Mutations in a minibinder against Sphingomonas acyl-CoA thioesterase

The binder, a 66-residue miniprotein, covers a surface of Sphingomonas sp. acyl-CoA thioesterase formed by a helix, a stretch of beta strand and adjoining loops. All structures and binding changes described here are computational predictions rather than experimental observations.

Target sequence: MTEAPPDRAPDIRVTVMAADANPYGTAFVGWLFGQMALAGGSLASRLTGKRAPVVAADGFKFLAPVDVGDELSVWAEVAGEGKTSLTIATQAWKRDRHGESVARVAEGQFVFVGVDQ

Starting binder sequence: SGVRIIRIDFNIPLQPGEEVDSILRDIRPYLEEIDLFDEDDDEIDMEAEELDDGSVDIHVTIKKRN

Co-folded model of the target and the binder:
């Protein structure tokens, strides 16, 4: 298990805002999943050169809560290729607002399909 | 081809006083916002199980018409 995030620029880096969190200050998991989908979709669109909607999402685990003020970072990378599809692995990490602690908070894979080959 | 099925497994720590049904309601609009779920055309099933460690497992199945 990797103790550190990938050593490259993330595809998305964003601070969690109150608007995307529940009343206790924890980011909604749907919002976090959406950030991962955006990261994967951006990569899929760049690689196919066209629209690439999600057609599957498998094995998503949300490993730790993310709080308002935390820095969320998402990495996407190709895990597999089909004739018209890309399997893209995503992982999300947080950095505590008030320190240097980092933790993996989510991981999973998307399958994207490019429209028209 | 005609029907696509998306399966998503969520394991989410349950906050004090938080109800599982509230978590499910909160997830649904985000799935729609990112186009995984269209309320008019798609079917969605969400099942949840509260675990002994205070987390909840949520299994989402979306049957896409398109």
């Amino acid at each position: 298990m990797t103790e550190a995030p990938p050593d490259r620029a993330p595809d998305i880096r964003v601070t969690v805002m109150a608007a995307d969190a529940n009343p206790y200050g924890t980011a909604f998991v749907g919002w976090l999943f959406g950030q991962m989908a955006l990261a994967g979709g951006s990569l899929a669109s760049r690689l196919t050169g066209k629209r690439a909607p999600v057609v599957a999402a498998d094995g998503f685990k949300f490993l730790a809560p993310v709080d308002v003020g935390d820095e969320l970072s998402v990495w996407a990378e190709v895990a597999g290729e089909g004739k018209t599809s890309l399997t893209i692995a995503t992982q999300a990490w947080k950095r505590d607002r008030h320190g240097e602690s980092v933790a993996r908070v989510a991981e999973g894979q998307f399958v994207f399909v490019g429209v028209d080959q | 081809s005609g029907v696509r099925i998306i399966r998503i497994d969520f394991n989410i720590p349950l906050q004090p006083g938080e109800e599982v049904d509230s978590i499910l309601r909160d997830i649904r609009p985000y799935l729609e916002e990112i186009d995984l779920f269209d309320e008019d055309d798609d079917e969605i099933d969400m099942e949840a199980e509260e675990l002994d460690d205070g987390s909840v497992d949520i299994h989402v199945t979306i049957k896409k018409r398109n």

At the outset, the binder's first strand lies against target Val29, Phe33, Val55, Ala57 and Phe62, while its first helix meets target Phe28, Gly30, Trp31 and Phe33. Mutated positions always belong to the binder. Each variant is built on and compared with the current lead, initially the starting design.

The first variant changes phenylalanine 10 to lysine, removing a first-strand ring that rests against target Phe33 and Phe62. Computed binding goes down sharply. The variant cannot be placed on the target with confidence, probably because a charged amine is costly to bury between aromatic side chains.

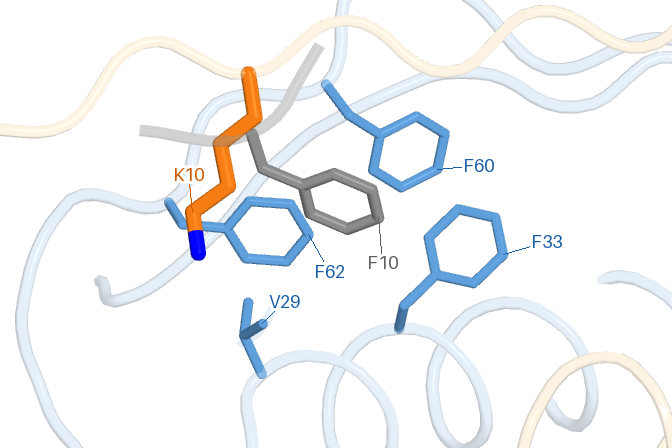
Phenylalanine 10 to lysine near target Val29, Phe33, Phe60 and Phe62, with the old side chain gray, the new one orange and target residues blue. Here and below, any dashes link polar atoms that lie close in one sampled model; some don't hold up in repeat predictions, and the text doesn't count them.

In the first helix, tyrosine 30 to histidine alters a residue touching target Phe28, Gly30 and Trp31. The mutation is predicted to improve binding, and this variant becomes the current lead. Histidine keeps the same partners, so the contacts alone do not explain the gain. A smaller, polar ring may fit this spot more comfortably.

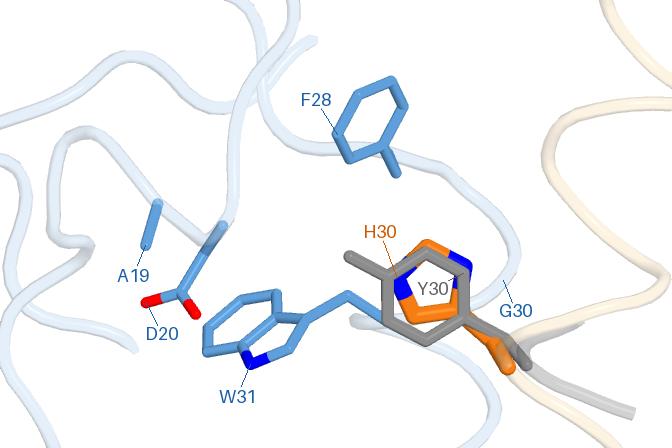
Tyrosine 30 to histidine, with target Ala19, Asp20, Phe28, Gly30 and Trp31.

The next variant combines aspartate 9 to threonine with phenylalanine 10 to methionine. Binder Asp9 pairs through its backbone with target Ala57 and Phe60, and its charge lies near target Asp58. Binder Phe10 contacts target Phe33 and Phe62. The variant ranks higher, and both mutations are carried forward. Threonine keeps the pairing, removes the like charge and hydrogen bonds to the backbone of target Gly59, while flexible methionine also reaches target Phe60. Either change could contribute.

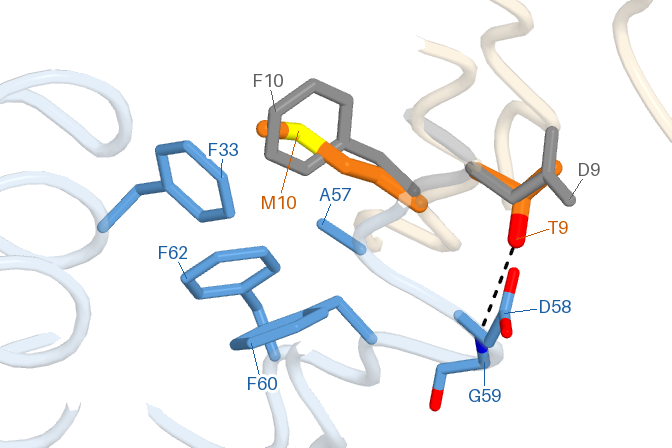
Aspartate 9 to threonine and phenylalanine 10 to methionine, with target Phe33, Ala57, Asp58, Gly59, Phe60 and Phe62.

Arginine 4 to methionine is paired with serine 22 to alanine. The strand arginine hydrogen bonds to the backbone of target Val54 and leans on target Val55, whereas the helix serine has no lasting target contact. Computed binding is essentially unchanged, and the current lead stays. Methionine retains the Val55 contact without the hydrogen bond, suggesting that this bond matters little. The alanine makes no steady contact either.

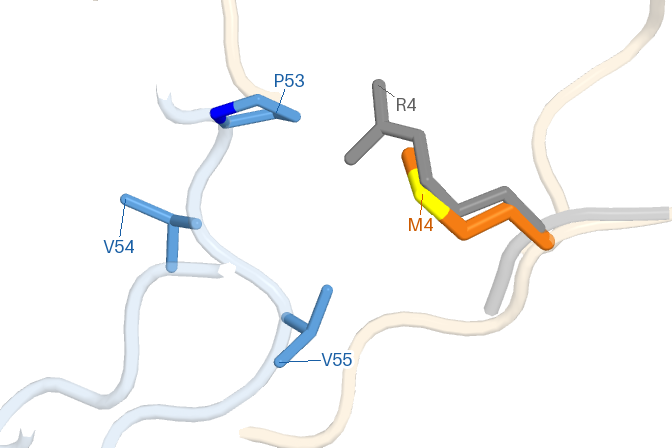
Arginine 4 to methionine, with target Pro53, Val54 and Val55.

Isoleucine 6 to valine shortens a first-strand side chain lying against target Val54 and Val55. The variant ranks about level with the current lead and is not adopted. Valine reaches both residues, so the extra carbon of isoleucine appears dispensable.

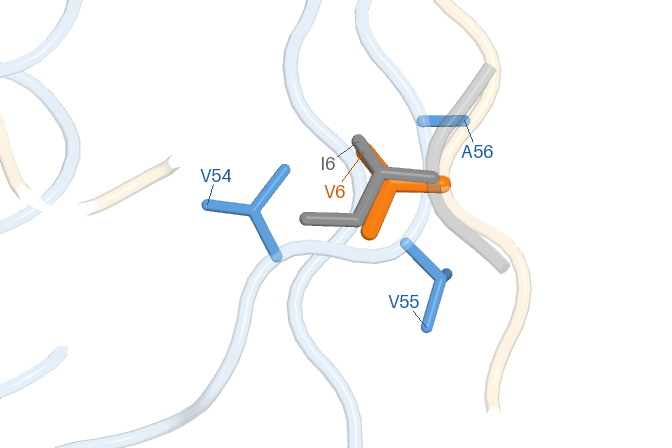
Isoleucine 6 to valine, with target Val54, Val55 and Ala56.

Histidine 30 to asparagine is tested with leucine 36 to valine. The histidine touches target Phe28, Gly30 and Trp31, and the leucine, in a loop, touches target Val54. This variant is expected to be a weaker binder and is set aside. Valine preserves the loop contact, and binder Thr9 gains a hydrogen bond to target Asp58, but asparagine reaches only target Gly30. Losing the aromatic neighbors is a plausible cause, although the valine may share responsibility.

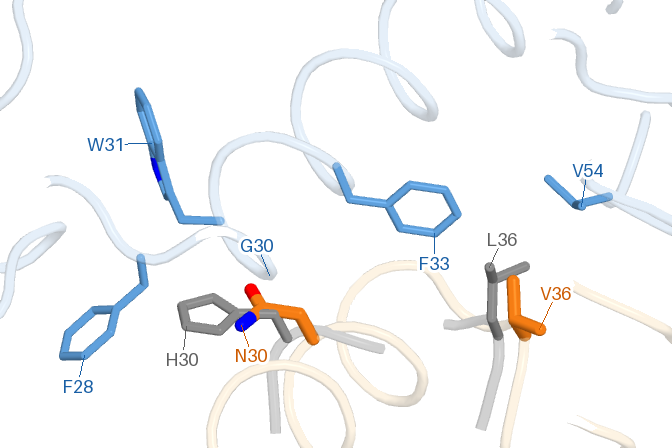
Histidine 30 to asparagine and leucine 36 to valine, with target Phe28, Gly30, Trp31, Phe33 and Val54.

Another variant introduces asparagine 11 to tyrosine and aspartate 26 to tyrosine. The asparagine pairs through its backbone with target Phe60 and Phe62, and the aspartate, in the first helix, sits against target Phe28. The combination is inferior by the score. The old contacts persist and binder Tyr11 adds one with target Lys61, but binder Met10 loses target Phe60. The added bulk may shift the strand slightly, though neither tyrosine can be singled out.

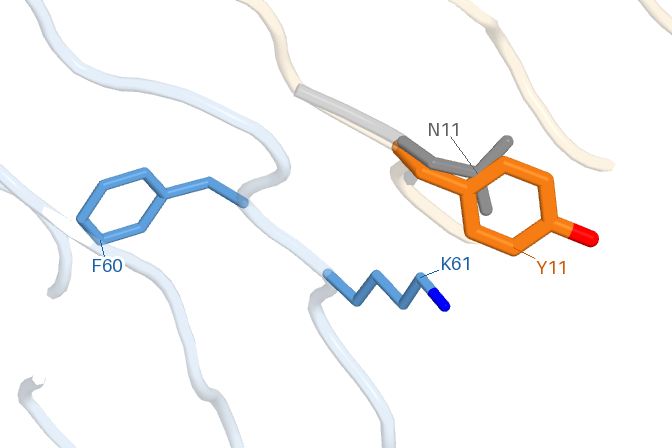
Asparagine 11 to tyrosine, with target Phe60 and Lys61.

Arginine 4 to lysine comes with methionine 10 to glutamate. The arginine contacts target Val54 and Val55, and the methionine nestles among target Phe33, Phe60 and Phe62. Together the mutations are predicted to impair binding severely, and no reliable bound arrangement emerges. Because position 4 tolerates methionine, the likelier cause is the glutamate, which would bring a charge into the aromatic cluster.

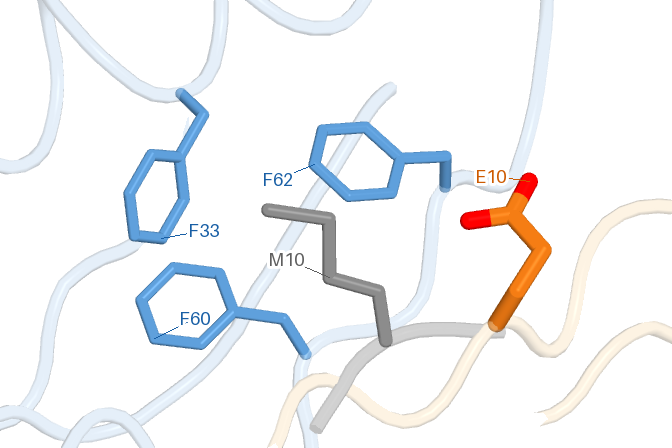
Methionine 10 to glutamate, laid onto the earlier design's pose, with target Phe33, Phe60 and Phe62.

Arginine 7 to methionine is combined with methionine 10 to glutamine. Binder Arg7 forms backbone hydrogen bonds with target Val55 and Ala57, while binder Met10 contacts target Phe33, Phe60 and Phe62. The variant ranks far lower, and its position on the target is uncertain. Glutamine resembles methionine in length but ends in a polar amide, so even neutral polarity may be unwelcome here. An effect from position 7 cannot be excluded.

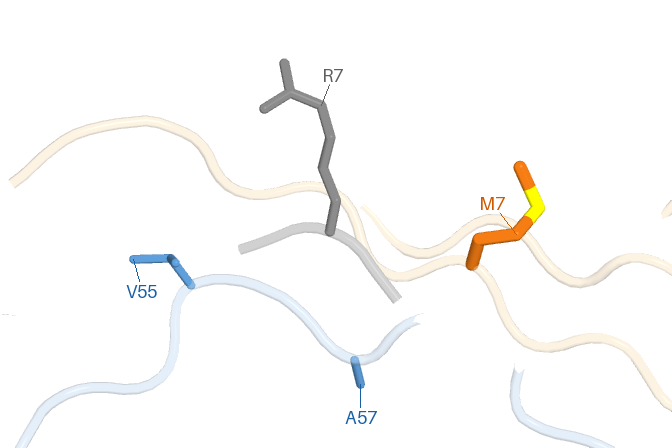
Arginine 7 to methionine, laid onto the earlier design's pose, with target Val55 and Ala57.

Isoleucine 8 to phenylalanine and aspartate 26 to asparagine alter, respectively, a strand residue touching target Phe33 and Ala57 and a helix residue touching target Phe28. Computed binding goes down steeply. Both replacements keep those partners, but binder Thr9 loses its hydrogen bond to target Gly59, and binder Met10 loses target Phe60. The larger ring may push the strand out of place, and removing the charge at position 26 may also carry a cost.

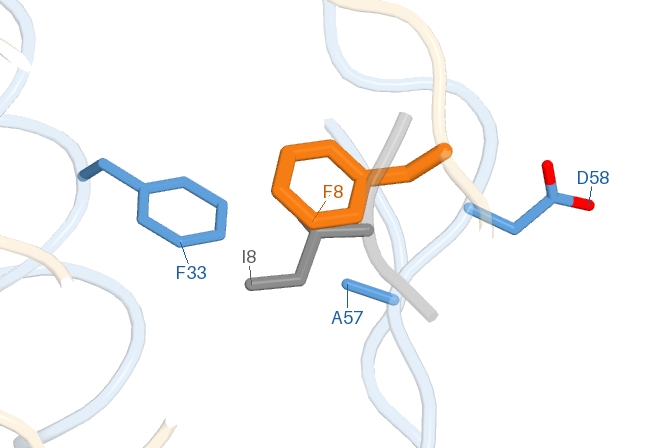
Isoleucine 8 to phenylalanine, with target Phe33, Ala57 and Asp58.

Proline 13 to leucine is made together with isoleucine 27 to leucine. The proline, at the end of the first strand, rests on target Phe62, and the helix isoleucine only grazes target Gly30. The variant is superior by the score and becomes the current lead, with both mutations retained. Binder Leu13 forms a backbone hydrogen bond with target Phe62, and binder Gln15 now meets target Pro65, while Leu27 remains marginal to the interface. Unlike proline, leucine has a backbone NH to donate, so extended strand pairing is a likely explanation, though the two mutations are not tested separately.

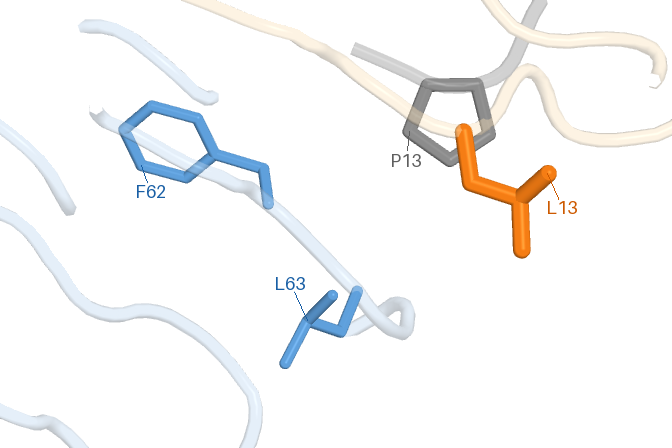
Proline 13 to leucine, with target Phe62 and Leu63.

Methionine 10 to phenylalanine restores the starting residue where methionine touches target Phe33, Phe60 and Phe62. The reversion is predicted to impair binding and is not kept. The ring contacts Phe33 and Phe62 but misses Phe60. This single change supports a benefit from methionine itself, probably because its flexible chain fits the cluster more closely.

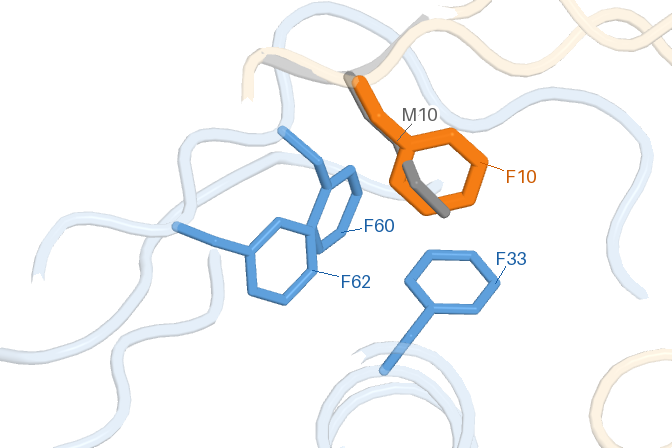
Methionine 10 to phenylalanine, with target Phe33, Phe60 and Phe62.

Histidine 59 to aspartate affects a residue in the binder's third strand that has no persistent target contact. Computed binding holds steady, as does the current lead. The aspartate also stays clear of the target, which probably explains why the new charge makes little difference.

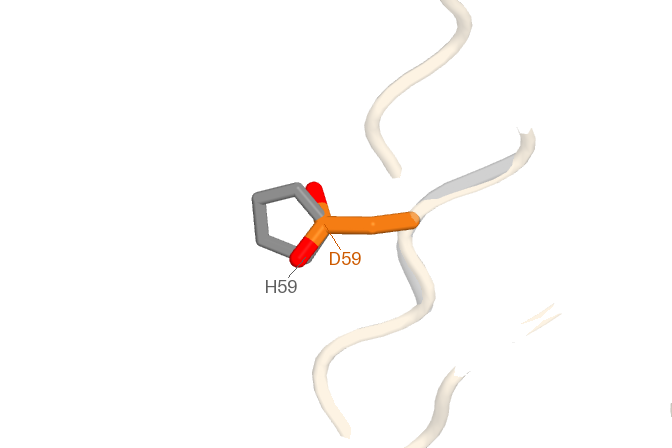
Histidine 59 to aspartate, with no target residue close enough to be drawn.

Isoleucine 5 to tryptophan accompanies glutamine 15 to tyrosine. The strand isoleucine just brushes target Val55, and the loop glutamine lies against target Pro65. The variant ranks about the same and is not carried forward. Both rings keep the earlier contacts. Elsewhere, binder Ile6 gains contact with target Val54, binder Arg7 pairs with the backbone of target Val55, and binder Asp35 forms a salt bridge with target Arg51. Evidently, additional contacts need not raise predicted affinity.

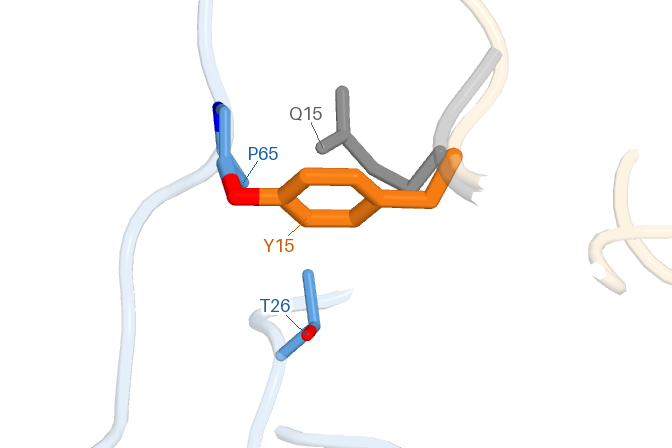
Glutamine 15 to tyrosine, with target Thr26 and Pro65.

Histidine 30 to leucine puts an aliphatic side chain in place of the ring beside target Phe28, Gly30 and Trp31. The result is expected to be a much weaker binder. Leucine keeps Gly30 but exchanges Phe28 and Trp31 for target Phe33 and Gly34. The site appears to prefer a flat, polar ring to a branched hydrocarbon.

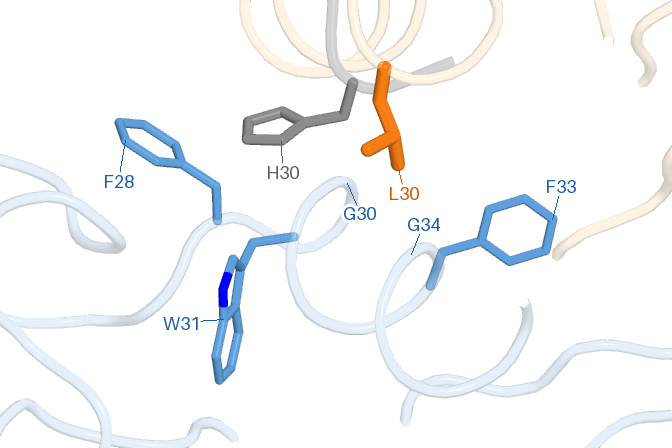
Histidine 30 to leucine, with target Phe28, Gly30, Trp31, Phe33 and Gly34.

Aspartate 26 to valine and histidine 30 to tyrosine both alter the helix face that meets target Phe28, where the histidine also touches target Gly30 and Trp31. The pair ranks lower than the current lead. These contacts survive, and tyrosine adds a hydrogen bond to target Asp20. The decline agrees with the earlier preference for histidine over tyrosine, leaving the valine's share unknown.

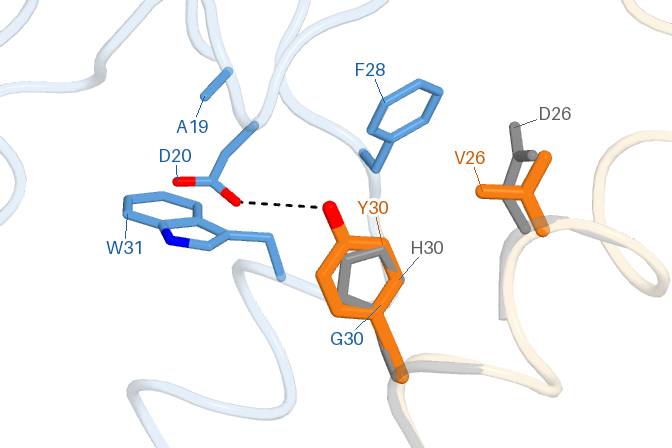
Histidine 30 to tyrosine and aspartate 26 to valine, with target Ala19, Asp20, Phe28, Gly30 and Trp31.

Arginine 7 to valine is joined by aspartate 26 to lysine. The arginine pairs through its backbone with target Ala57, and the aspartate contacts target Phe28. This variant is far inferior by the score. Both interactions remain, so the contacts offer no explanation. The charge reversal at position 26, the loss of arginine, or both may be responsible.

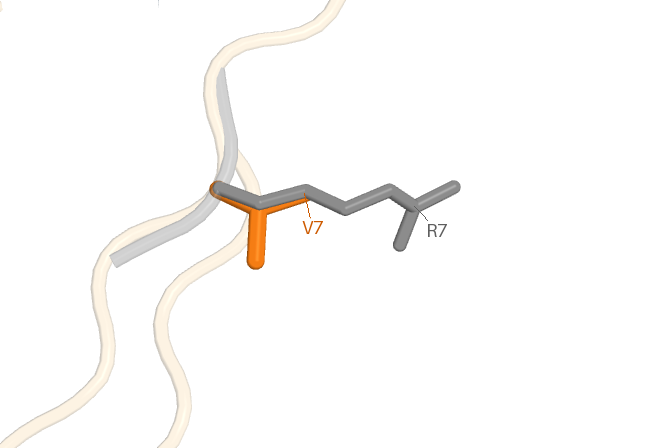
Arginine 7 to valine, with no target residue close enough to be drawn.

Aspartate 26 to leucine and histidine 30 to phenylalanine replace polar residues that touch target Phe28 and, for the histidine, target Gly30 and Trp31. Computed binding goes down by a wide margin. The partners are unchanged, leaving the cause unclear, but this helix face may need some polarity despite its aromatic neighbors.

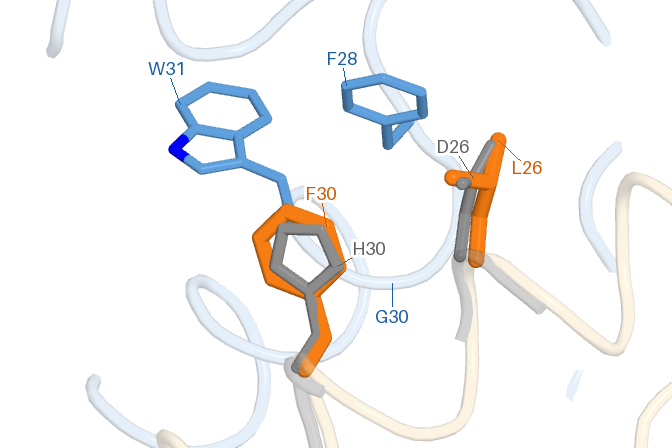
Histidine 30 to phenylalanine and aspartate 26 to leucine, with target Phe28, Gly30 and Trp31.

The best design overall carries aspartate 9 to threonine, phenylalanine 10 to methionine, proline 13 to leucine, isoleucine 27 to leucine and tyrosine 30 to histidine. It ranks far higher than the start, with a confidently predicted interface.

Final binder sequence: SGVRIIRITMNILLQPGEEVDSILRDLRPHLEEIDLFDEDDDEIDMEAEELDDGSVDIHVTIKKRN

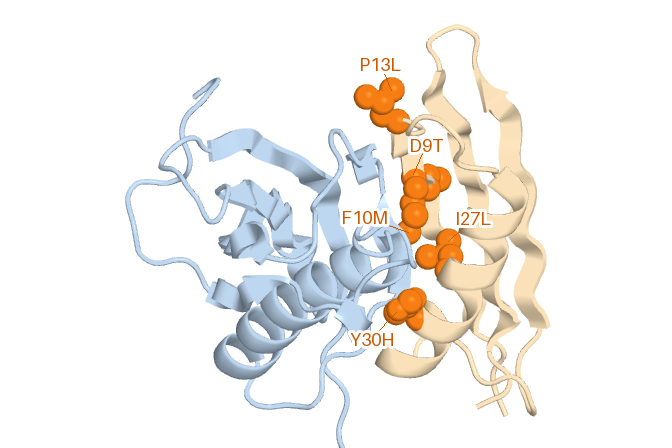
The whole final complex, with the target pale blue, the binder pale orange and side chains that differ from the start as orange spheres.

For this target, the predictions favor a binder strand that pairs with the backbone at target Ala57, Phe60 and Phe62, with neutral threonine at binder position 9 near target Asp58 and a residue able to donate a backbone hydrogen bond at position 13. Position 10 is best served by a flexible hydrophobic side chain, methionine, among target Phe33, Phe60 and Phe62. Binder Ile8, Ile12, Leu31 and Ile34 supply the surrounding nonpolar contacts. On the helix, histidine is the preferred residue tested at position 30, against target Phe28, Gly30 and Trp31.

The predictions argue against charged or polar residues at binder position 10, leucine at position 30 and, less certainly, a bulky ring at position 8. Binder Arg7 and Asp26 are worth keeping, since every variant replacing either ranks lower, although always alongside another mutation. Positions 4, 5, 6, 15, 22 and 59 accept the tested substitutions in the neutral variants with no appreciable predicted gain.